Q: The target is a cupin family protein from Verrucomicrobiota: MRAEEVVERLELERIEHEGGFFRRIHTGETDASGRARSTTIYALFTREEFSALHRLDAVEQFFFLDGDAFEVFRIGEDGAGRWDVLGRDFEKGESPHLVFEPGLWFGGAPLVDGENGWTLMSCVVTPGFEWEGFEIGQRDELVATYPECGDAVRRLTR

The starting minibinder is: GKEYIAEISNDEASVVAYEEDGKYYIIVADGKGNVKEVVEVDSLDQLAAALRKLVRKYREKKKMASAIFDATVAVQRKIQREAAQ

This is the structural model for those sequences.
Amino acid sequence: MRAEEVVERLELERIEHEGGFFRRIHTGETDASGRARSTTIYALFTREEFSALHRLDAVEQFFFLDGDAFEVFRIGEDGAGRWDVLGRDFEKGESPHLVFEPGLWFGGAPLVDGENGWTLMSCVVTPGFEWEGFEIGQRDELVATYPECGDAVRRLTR
Amino acid sequence: GKEYIAEISNDEASVVAYEEDGKYYIIVADGKGNVKEVVEVDSLDQLAAALRKLVRKYREKKKMASAIFDATVAVQRKIQREAAQ
Repeated sequence: MRAEEVVERLELERIEHEGGFFRRIHTGETDASGRARSTTIYALFTREEFSALHRLDAVEQFFFLDGDAFEVFRIGEDGAGRWDVLGRDFEKGESPHLVFEPGLWFGGAPLVDGENGWTLMSCVVTPGFEWEGFEIGQRDELVATYPECGDAVRRLTR
Repeated sequence: GKEYIAEISNDEASVVAYEEDGKYYIIVADGKGNVKEVVEVDSLDQLAAALRKLVRKYREKKKMASAIFDATVAVQRKIQREAAQ
């Protein structure tokens, strides 16, 4: 199945800034501060519409659903970069679930050698996603701040 | 005294968030030290909400908004740690 067919069948819309396609599928109960307790989306990424490096003021969880395995890059508290793979091939060390802590940079793309050209996942944000709690990575700033991560930053920024 | 939750600064802004005597406070100052915001609230959840409003308020001043965002992250991490206990 081509990415365009998945986007159509799941009624996904393009994600501004980060890239990829999504649809909100669940919004948790609003807390006293006016923020949803959680939000959940379908997310679909391709090599062109990859998850550009970003950070949130909340926890984000990725749950692999279908398609190609998804390479993820993240920068830790110490400024060190790390690659993980979201997927279902346990013999290759892939994990079907990944957790991203508030304030740390992360992003990713489908593996280049994948047969489908896309990755479908569910993303849960806790407390719920708000644009005030989202920051898109700027290539020049991230390269200057994390010079050891320059190759990954260039691959995962626009 | 004051129990600091966040102490963030850059060349255009400083943001502190702290607890004192059961109340929570935000102070935002510009790069010259001029105080722009003083906020007092009663809970960590209210503190996080106030910081989110300040991010929106200062969205056109990128470095100030970034400092406020970092303070929001620190407050959210404290909320998570307390919920896990």

A: All structures and binding effects here come from computation, not measurement.

Q: The first round is p.Arg52Trp + p.Val73Asn. What do the original residues touch, and what happens?

A: Arg52, on the binder's first helix, forms a salt bridge with target Glu130, hydrogen-bonds to Ser33 and lies against Arg35. Val73, on the second helix, rests on target Asp57, Pro102 and Gly103. The variant is far less likely to bind, by the model, and is dropped. It has no reliable placement on the target, so its contacts cannot be read.

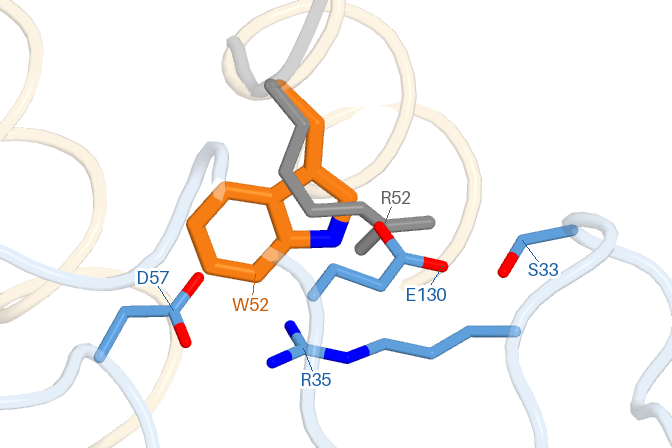
The p.Arg52Trp replacement is overlaid on the earlier pose, with the old side chain gray, the new one orange, and target Ser33, Arg35 and Glu130 blue. Throughout, dashed lines are the polar contacts of just the one model drawn; the text goes by what most predictions agree on, which may be fewer bonds.

Q: What about p.Ala65Arg, where the second-helix alanine has no steady target contact?

A: The modelled interface improves, making this the baseline. Arg65 hydrogen-bonds to the backbone of target Phe134, apparently spanning a gap that alanine cannot.

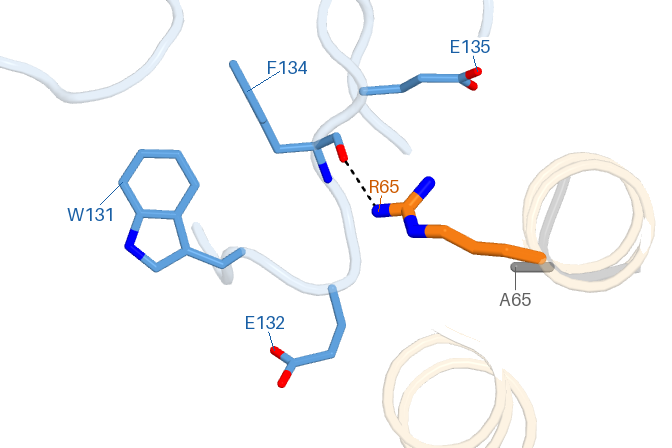
The p.Ala65Arg replacement appears with target Trp131, Glu132 and Phe134.

Q: How does p.Arg52Pro + p.Val73Ile fare, at the positions facing target Glu130 and Pro102?

A: It is predicted to bind more weakly. Ile73 still meets target Pro102 and Gly103, but Pro52 only grazes the surface. Losing the salt bridge and hydrogen bond probably hurts, and proline may also disturb the helix.

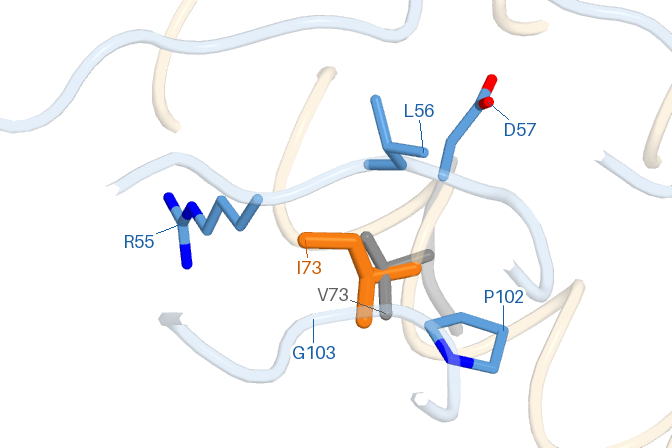
Target Arg55, Pro102 and Gly103 are drawn around p.Val73Ile.

Q: And p.Arg52Trp + p.Arg77Phe?

A: Binder Arg52 pairs with target Glu130, while second-helix Arg77 pairs with target Glu77 and hydrogen-bonds to the Pro102 backbone. A much weaker binder is expected. Both rings find surface to lie against, but neither can form a salt bridge, and binder Arg56 and Lys62 lose theirs too. Aromatic contact seems a poor substitute for charge pairing here.

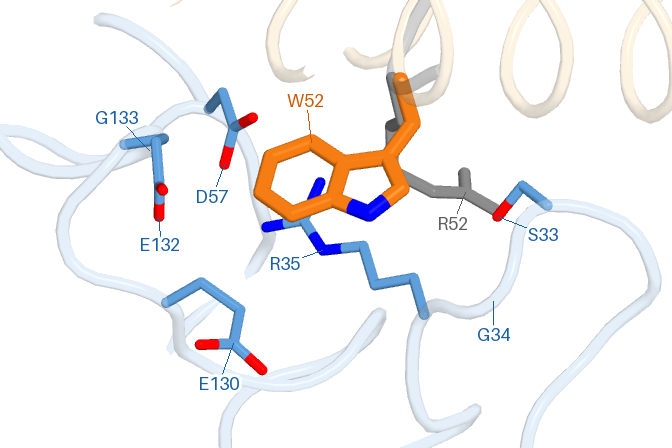
With the old binder overlaid on the new pose, p.Arg52Trp is shown near target Arg35, Glu130 and Glu132.

Q: What comes of p.Arg65Ala + p.Gln76Arg?

A: Binder Arg65 holds the target's Phe134 backbone, and second-helix Gln76 leans on target Asp57. The modelled interface deteriorates. Ala65 loses the hydrogen bond, while Arg76 reaches target Pro102 and Pro127 but brings positive charge near Arg35. Either the lost bond or repulsion could be responsible.

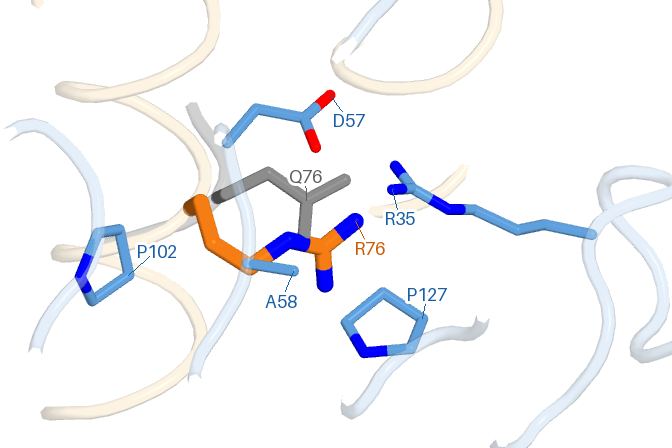
The p.Gln76Arg replacement is shown with target Arg35, Pro102 and Pro127.

Q: What does p.Glu7Lys + p.Lys62Arg + p.Arg65Ala + p.Gln76Val do?

A: Glu7, on the binder's first strand, has no steady target contact. Second-helix Lys62 pairs with target Glu141, and binder Arg65 and Gln76 meet target Phe134 and Asp57. Predicted binding is much weaker. Arg62 keeps the salt bridge and Lys7 stays uninvolved, but Ala65 loses its bond and Val76 makes little contact. Those losses are plausible causes, though neither is isolated.

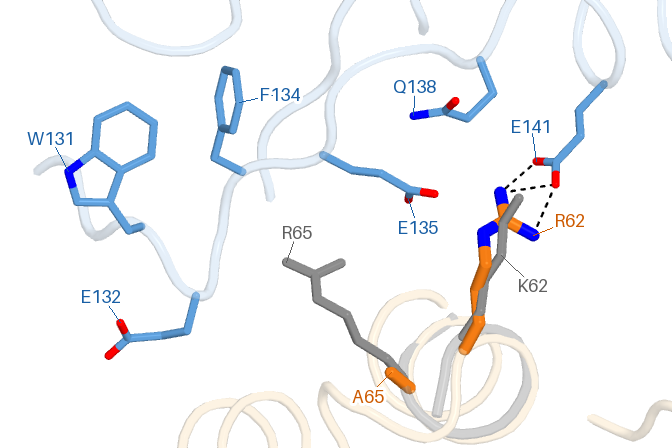
Target Phe134, Gln138 and Glu141 accompany p.Lys62Arg + p.Arg65Ala.

Q: What happens with p.Asp70Glu + p.Val73Gln?

A: On the second helix, Asp70 forms a salt bridge with target Arg55, and Val73 sits against target Asp57, Pro102 and Gly103. By the model, binding becomes far less likely, and no dependable pose emerges. As in the first round, position 73 turns polar, which may suit the Pro102 surface poorly, but each case includes another replacement.

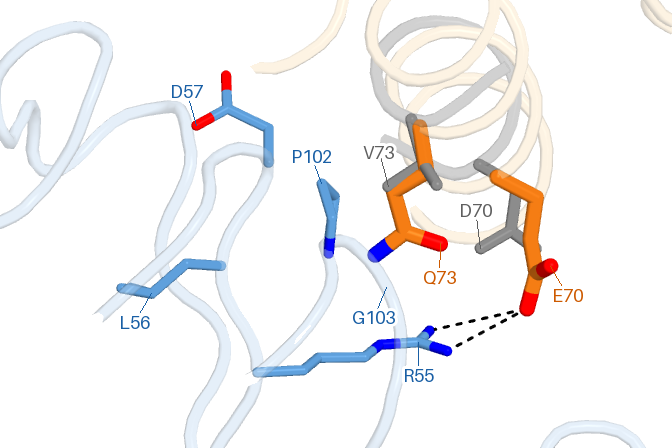
The pair p.Asp70Glu + p.Val73Gln appears with target Arg55, Asp57 and Pro102.

Q: How about p.Lys62Arg + p.Thr72Asn?

A: Binder Lys62 pairs with target Glu141, and second-helix Thr72 rests against target Asp57. This variant is predicted to bind more tightly and becomes the baseline. Arg62 keeps the salt bridge while fitting against target Gln138 and Glu141, and Asn72 hydrogen-bonds to target Asp57. The first helix also gains contact around target Ala32 and Ser33. Either replacement could supply the benefit.

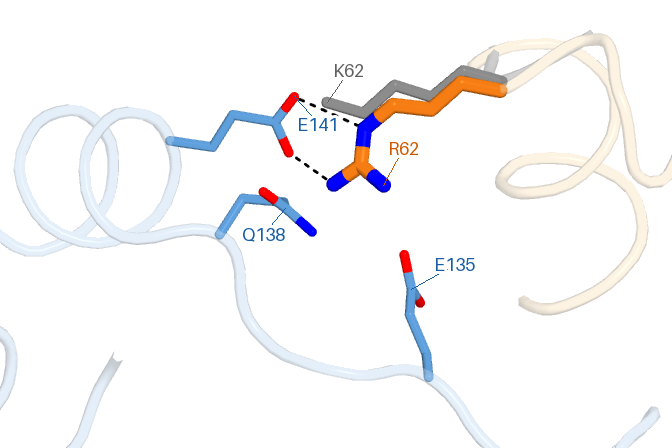
Target Glu135, Gln138 and Glu141 are shown beside p.Lys62Arg.

Q: What of p.Val55Lys, where the first-helix valine lies against target Glu132?

A: The modelled interface deteriorates sharply. Lys55 adds hydrogen bonds to the target backbone at Glu132 and Phe134, but the first helix loses its recent gains at target Ala32 and Ser33. Accommodating the longer side chain may shift that helix.

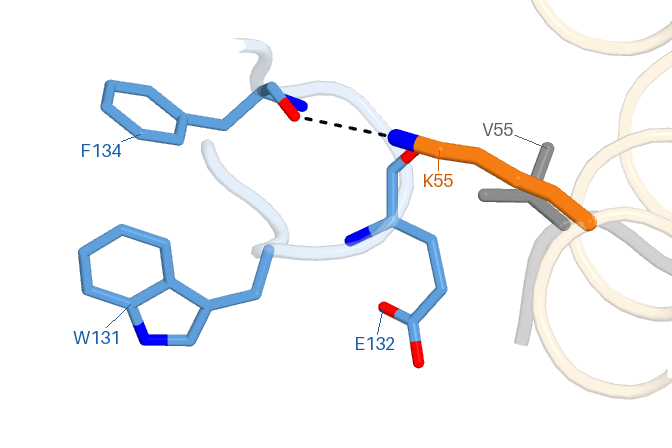
The p.Val55Lys replacement appears with target Trp131, Glu132 and Phe134.

Q: And p.Phe69Asn?

A: Second-helix Phe69 covers target Arg55, Leu56 and Gly133 through Glu135. The variant is expected to be a weaker binder. Asn69 hydrogen-bonds to the target's Gly133 backbone, and its neighbours gain bonds too, but these apparently cannot make up for the lost nonpolar contact.

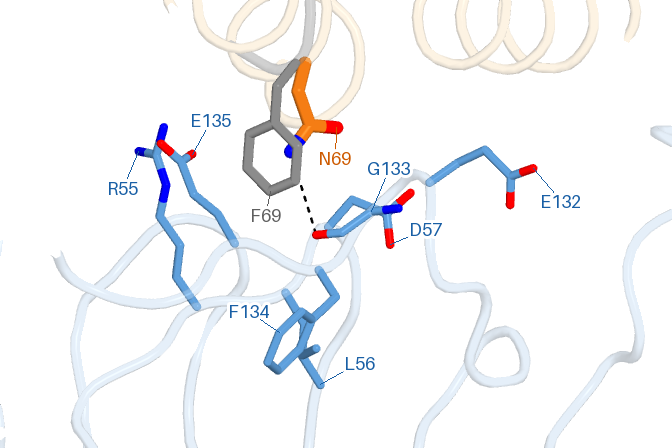
Target Arg55, Leu56, Gly133 and Glu135 are drawn around p.Phe69Asn.

Q: What follows from p.Gln80Ile?

A: Gln80, late in the second helix, only brushes target Val59, Pro102 and Thr126. Predicted binding is essentially unchanged, so the baseline stays. Ile80 likewise skims target Val59 and Pro102, suggesting a peripheral position.

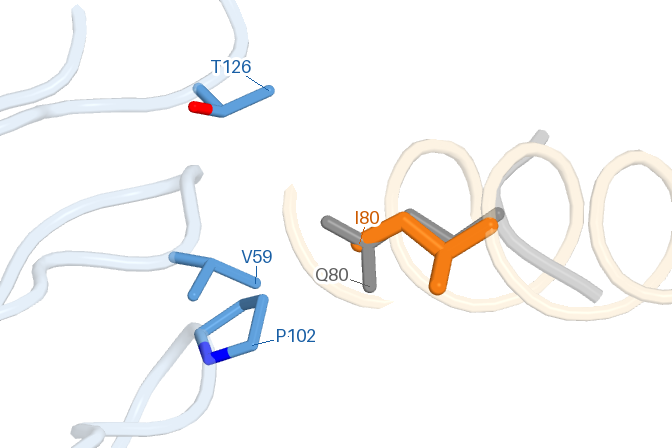
The p.Gln80Ile replacement is shown with target Val59, Pro102 and Thr126.

Q: How does p.Arg62Pro + p.Gln76Ser turn out?

A: Binder Arg62 engages target Gln138 and Glu141, and Gln76 touches target Asp57. The variant is less likely to bind, by the model. Ser76 hydrogen-bonds to the Asp57 backbone, but Pro62 makes no steady contact, and the first helix loses contacts at target Ala32 and Ser33. The missing salt bridge probably contributes.

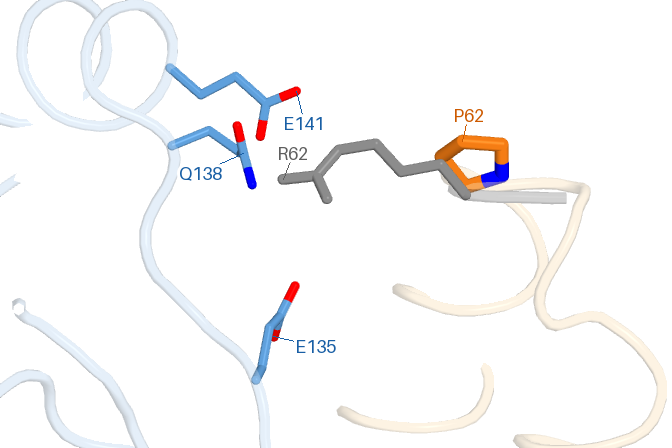
Target Glu135, Gln138 and Glu141 appear with p.Arg62Pro.

Q: What about p.Asp45Tyr + p.Val55Arg?

A: On the first helix, Asp45 meets target Ala32 and Ser33, and Val55 meets target Glu132. The prediction is much weaker binding. Tyr45 adds contact with target Asp31, and binder Arg55 bonds to the backbone of target Glu132 and Phe134. However, binder Arg65 loses its backbone bonds to target Trp131 and Phe134. Together with the lysine result, this suggests that long, positive side chains fit position 55 badly.

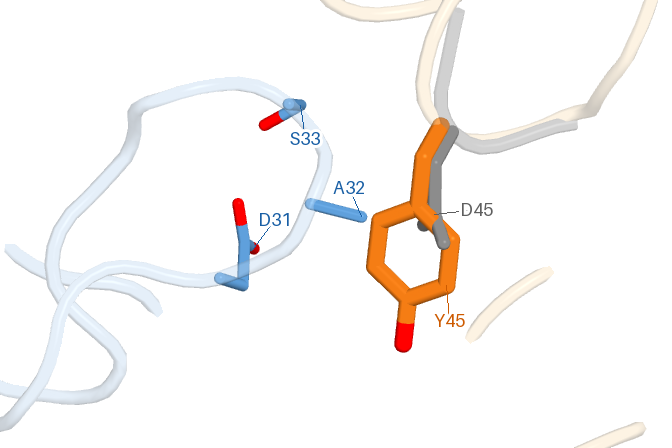
The p.Asp45Tyr replacement is drawn with target Asp31, Ala32 and Ser33.

Q: And p.Arg62Tyr alone, replacing the arginine that meets target Gln138 and Glu141?

A: The modelled interface deteriorates greatly. Tyr62 finds no steady partner, and first-helix contacts with target Ala32 and Ser33 are lost. This single replacement supports a need for positive charge opposite Glu141.

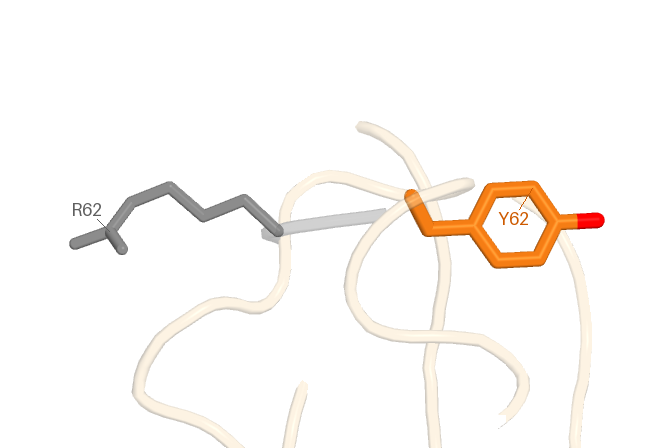
The p.Arg62Tyr replacement is shown with the old binder overlaid on the new pose and no target residue near enough to draw.

Q: What happens with p.Asp45Ala + p.Ala49Lys + p.Ser66Arg + p.Phe69Leu?

A: First-helix Asp45 and Ala49 both touch target Ser33. On the second helix, Ser66 grazes target Arg55 and Glu135, while Phe69 covers the patch around target Gly133. A stronger binder is expected, and it becomes the baseline. Arg66 forms salt bridges with target Glu135 and Glu141, despite lying near target Arg55. Leu69 retains contact with target Gly133 and Glu135, and Ala45 and Lys49 still meet target Ser33. The new charge pairs may explain the gain, but the four replacements cannot be separated.

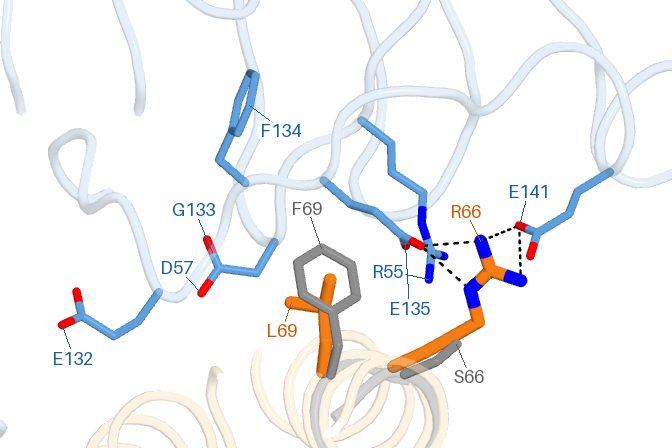
Target Arg55, Gly133, Glu135 and Glu141 surround p.Ser66Arg + p.Phe69Leu.

Q: How does p.Leu69Pro + p.Gln80Arg fare?

A: Binder Leu69 rests on target Gly133 and Glu135, while Gln80 skims the area around target Val59. Binding is far less likely, by the model. Arg80 settles against Val59, but Pro69 hardly reaches the target. Binder Arg65 gives up its backbone bonds and takes over the salt bridge to target Glu141 from binder Arg62. Proline may be distorting the helix that carries them.

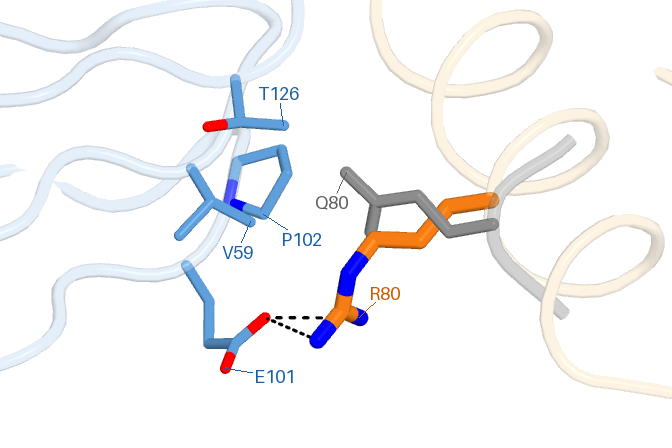
The p.Gln80Arg replacement appears with target Val59, Pro102 and Thr126.

Q: What comes of p.Ala45Pro + p.Arg65Glu + p.Val73Ile + p.Arg77Tyr?

A: Binder Ala45 touches target Ala32 and Ser33, Arg65 bonds to target Trp131 and Phe134, and Val73 and Arg77 meet target Pro102, with Arg77 also pairing with target Glu77. The variant is predicted to bind much more weakly. Pro45 and Ile73 preserve their contacts, but Glu65 has no steady partner, and Tyr77 merely rests on target Pro102. Losing both arginines' polar interactions on this acidic surface is the likeliest explanation.

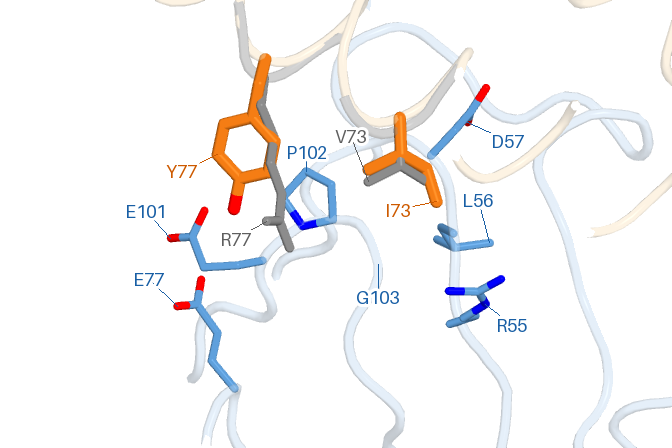
Target Asp57, Glu77, Pro102 and Gly103 are shown with p.Val73Ile + p.Arg77Tyr.

Q: Which design is best overall?

A: It carries p.Asp45Ala + p.Ala49Lys + p.Lys62Arg + p.Ala65Arg + p.Ser66Arg + p.Phe69Leu + p.Thr72Asn. Its interface is confidently modelled, and it is expected to be a much stronger binder than the start.

Its sequence is: GKEYIAEISNDEASVVAYEEDGKYYIIVADGKGNVKEVVEVDSLAQLAKALRKLVRKYREKRKMRRAILDANVAVQRKIQREAAQ

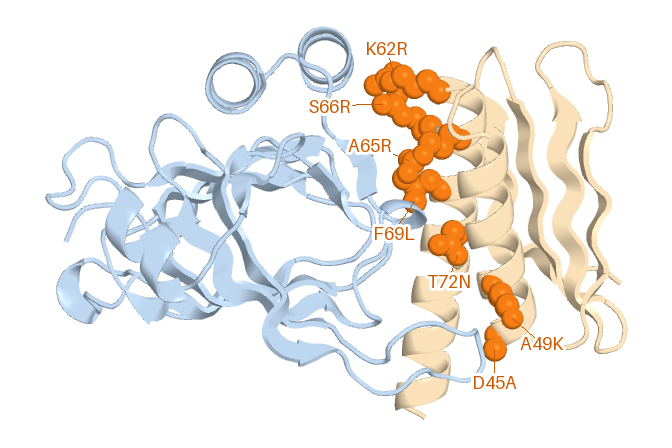
The whole complex shows the target in pale blue and the binder in pale orange, with side chains that differ from the start as orange spheres.

Q: What does this target want from a binder?

A: The predictions favor two helices presenting arginines to the target's glutamates: binder Arg52 to Glu130, Arg56 to Glu132, Arg62 to Glu141, Arg66 to Glu135 and Glu141, and Arg77 to Glu77. Binder Arg65, the only gain isolated by a single replacement, hydrogen-bonds to the target backbone. Binder Asp70 supplies a negative charge for target Arg55, and Asn72 an amide for target Asp57.

Between these polar contacts, the predictions favor nonpolar binder residues: valine at 55 and 73, and leucine or phenylalanine at 69. Position 80 appears to matter less. They argue against long, positive side chains at 55, asparagine at 69, and giving up the interface arginines. With less certainty, because other replacements come alongside, they also disfavor polar residues at 73 and prolines in the contact helices. An added hydrogen bond is no assurance of tighter predicted binding when it costs contacts elsewhere.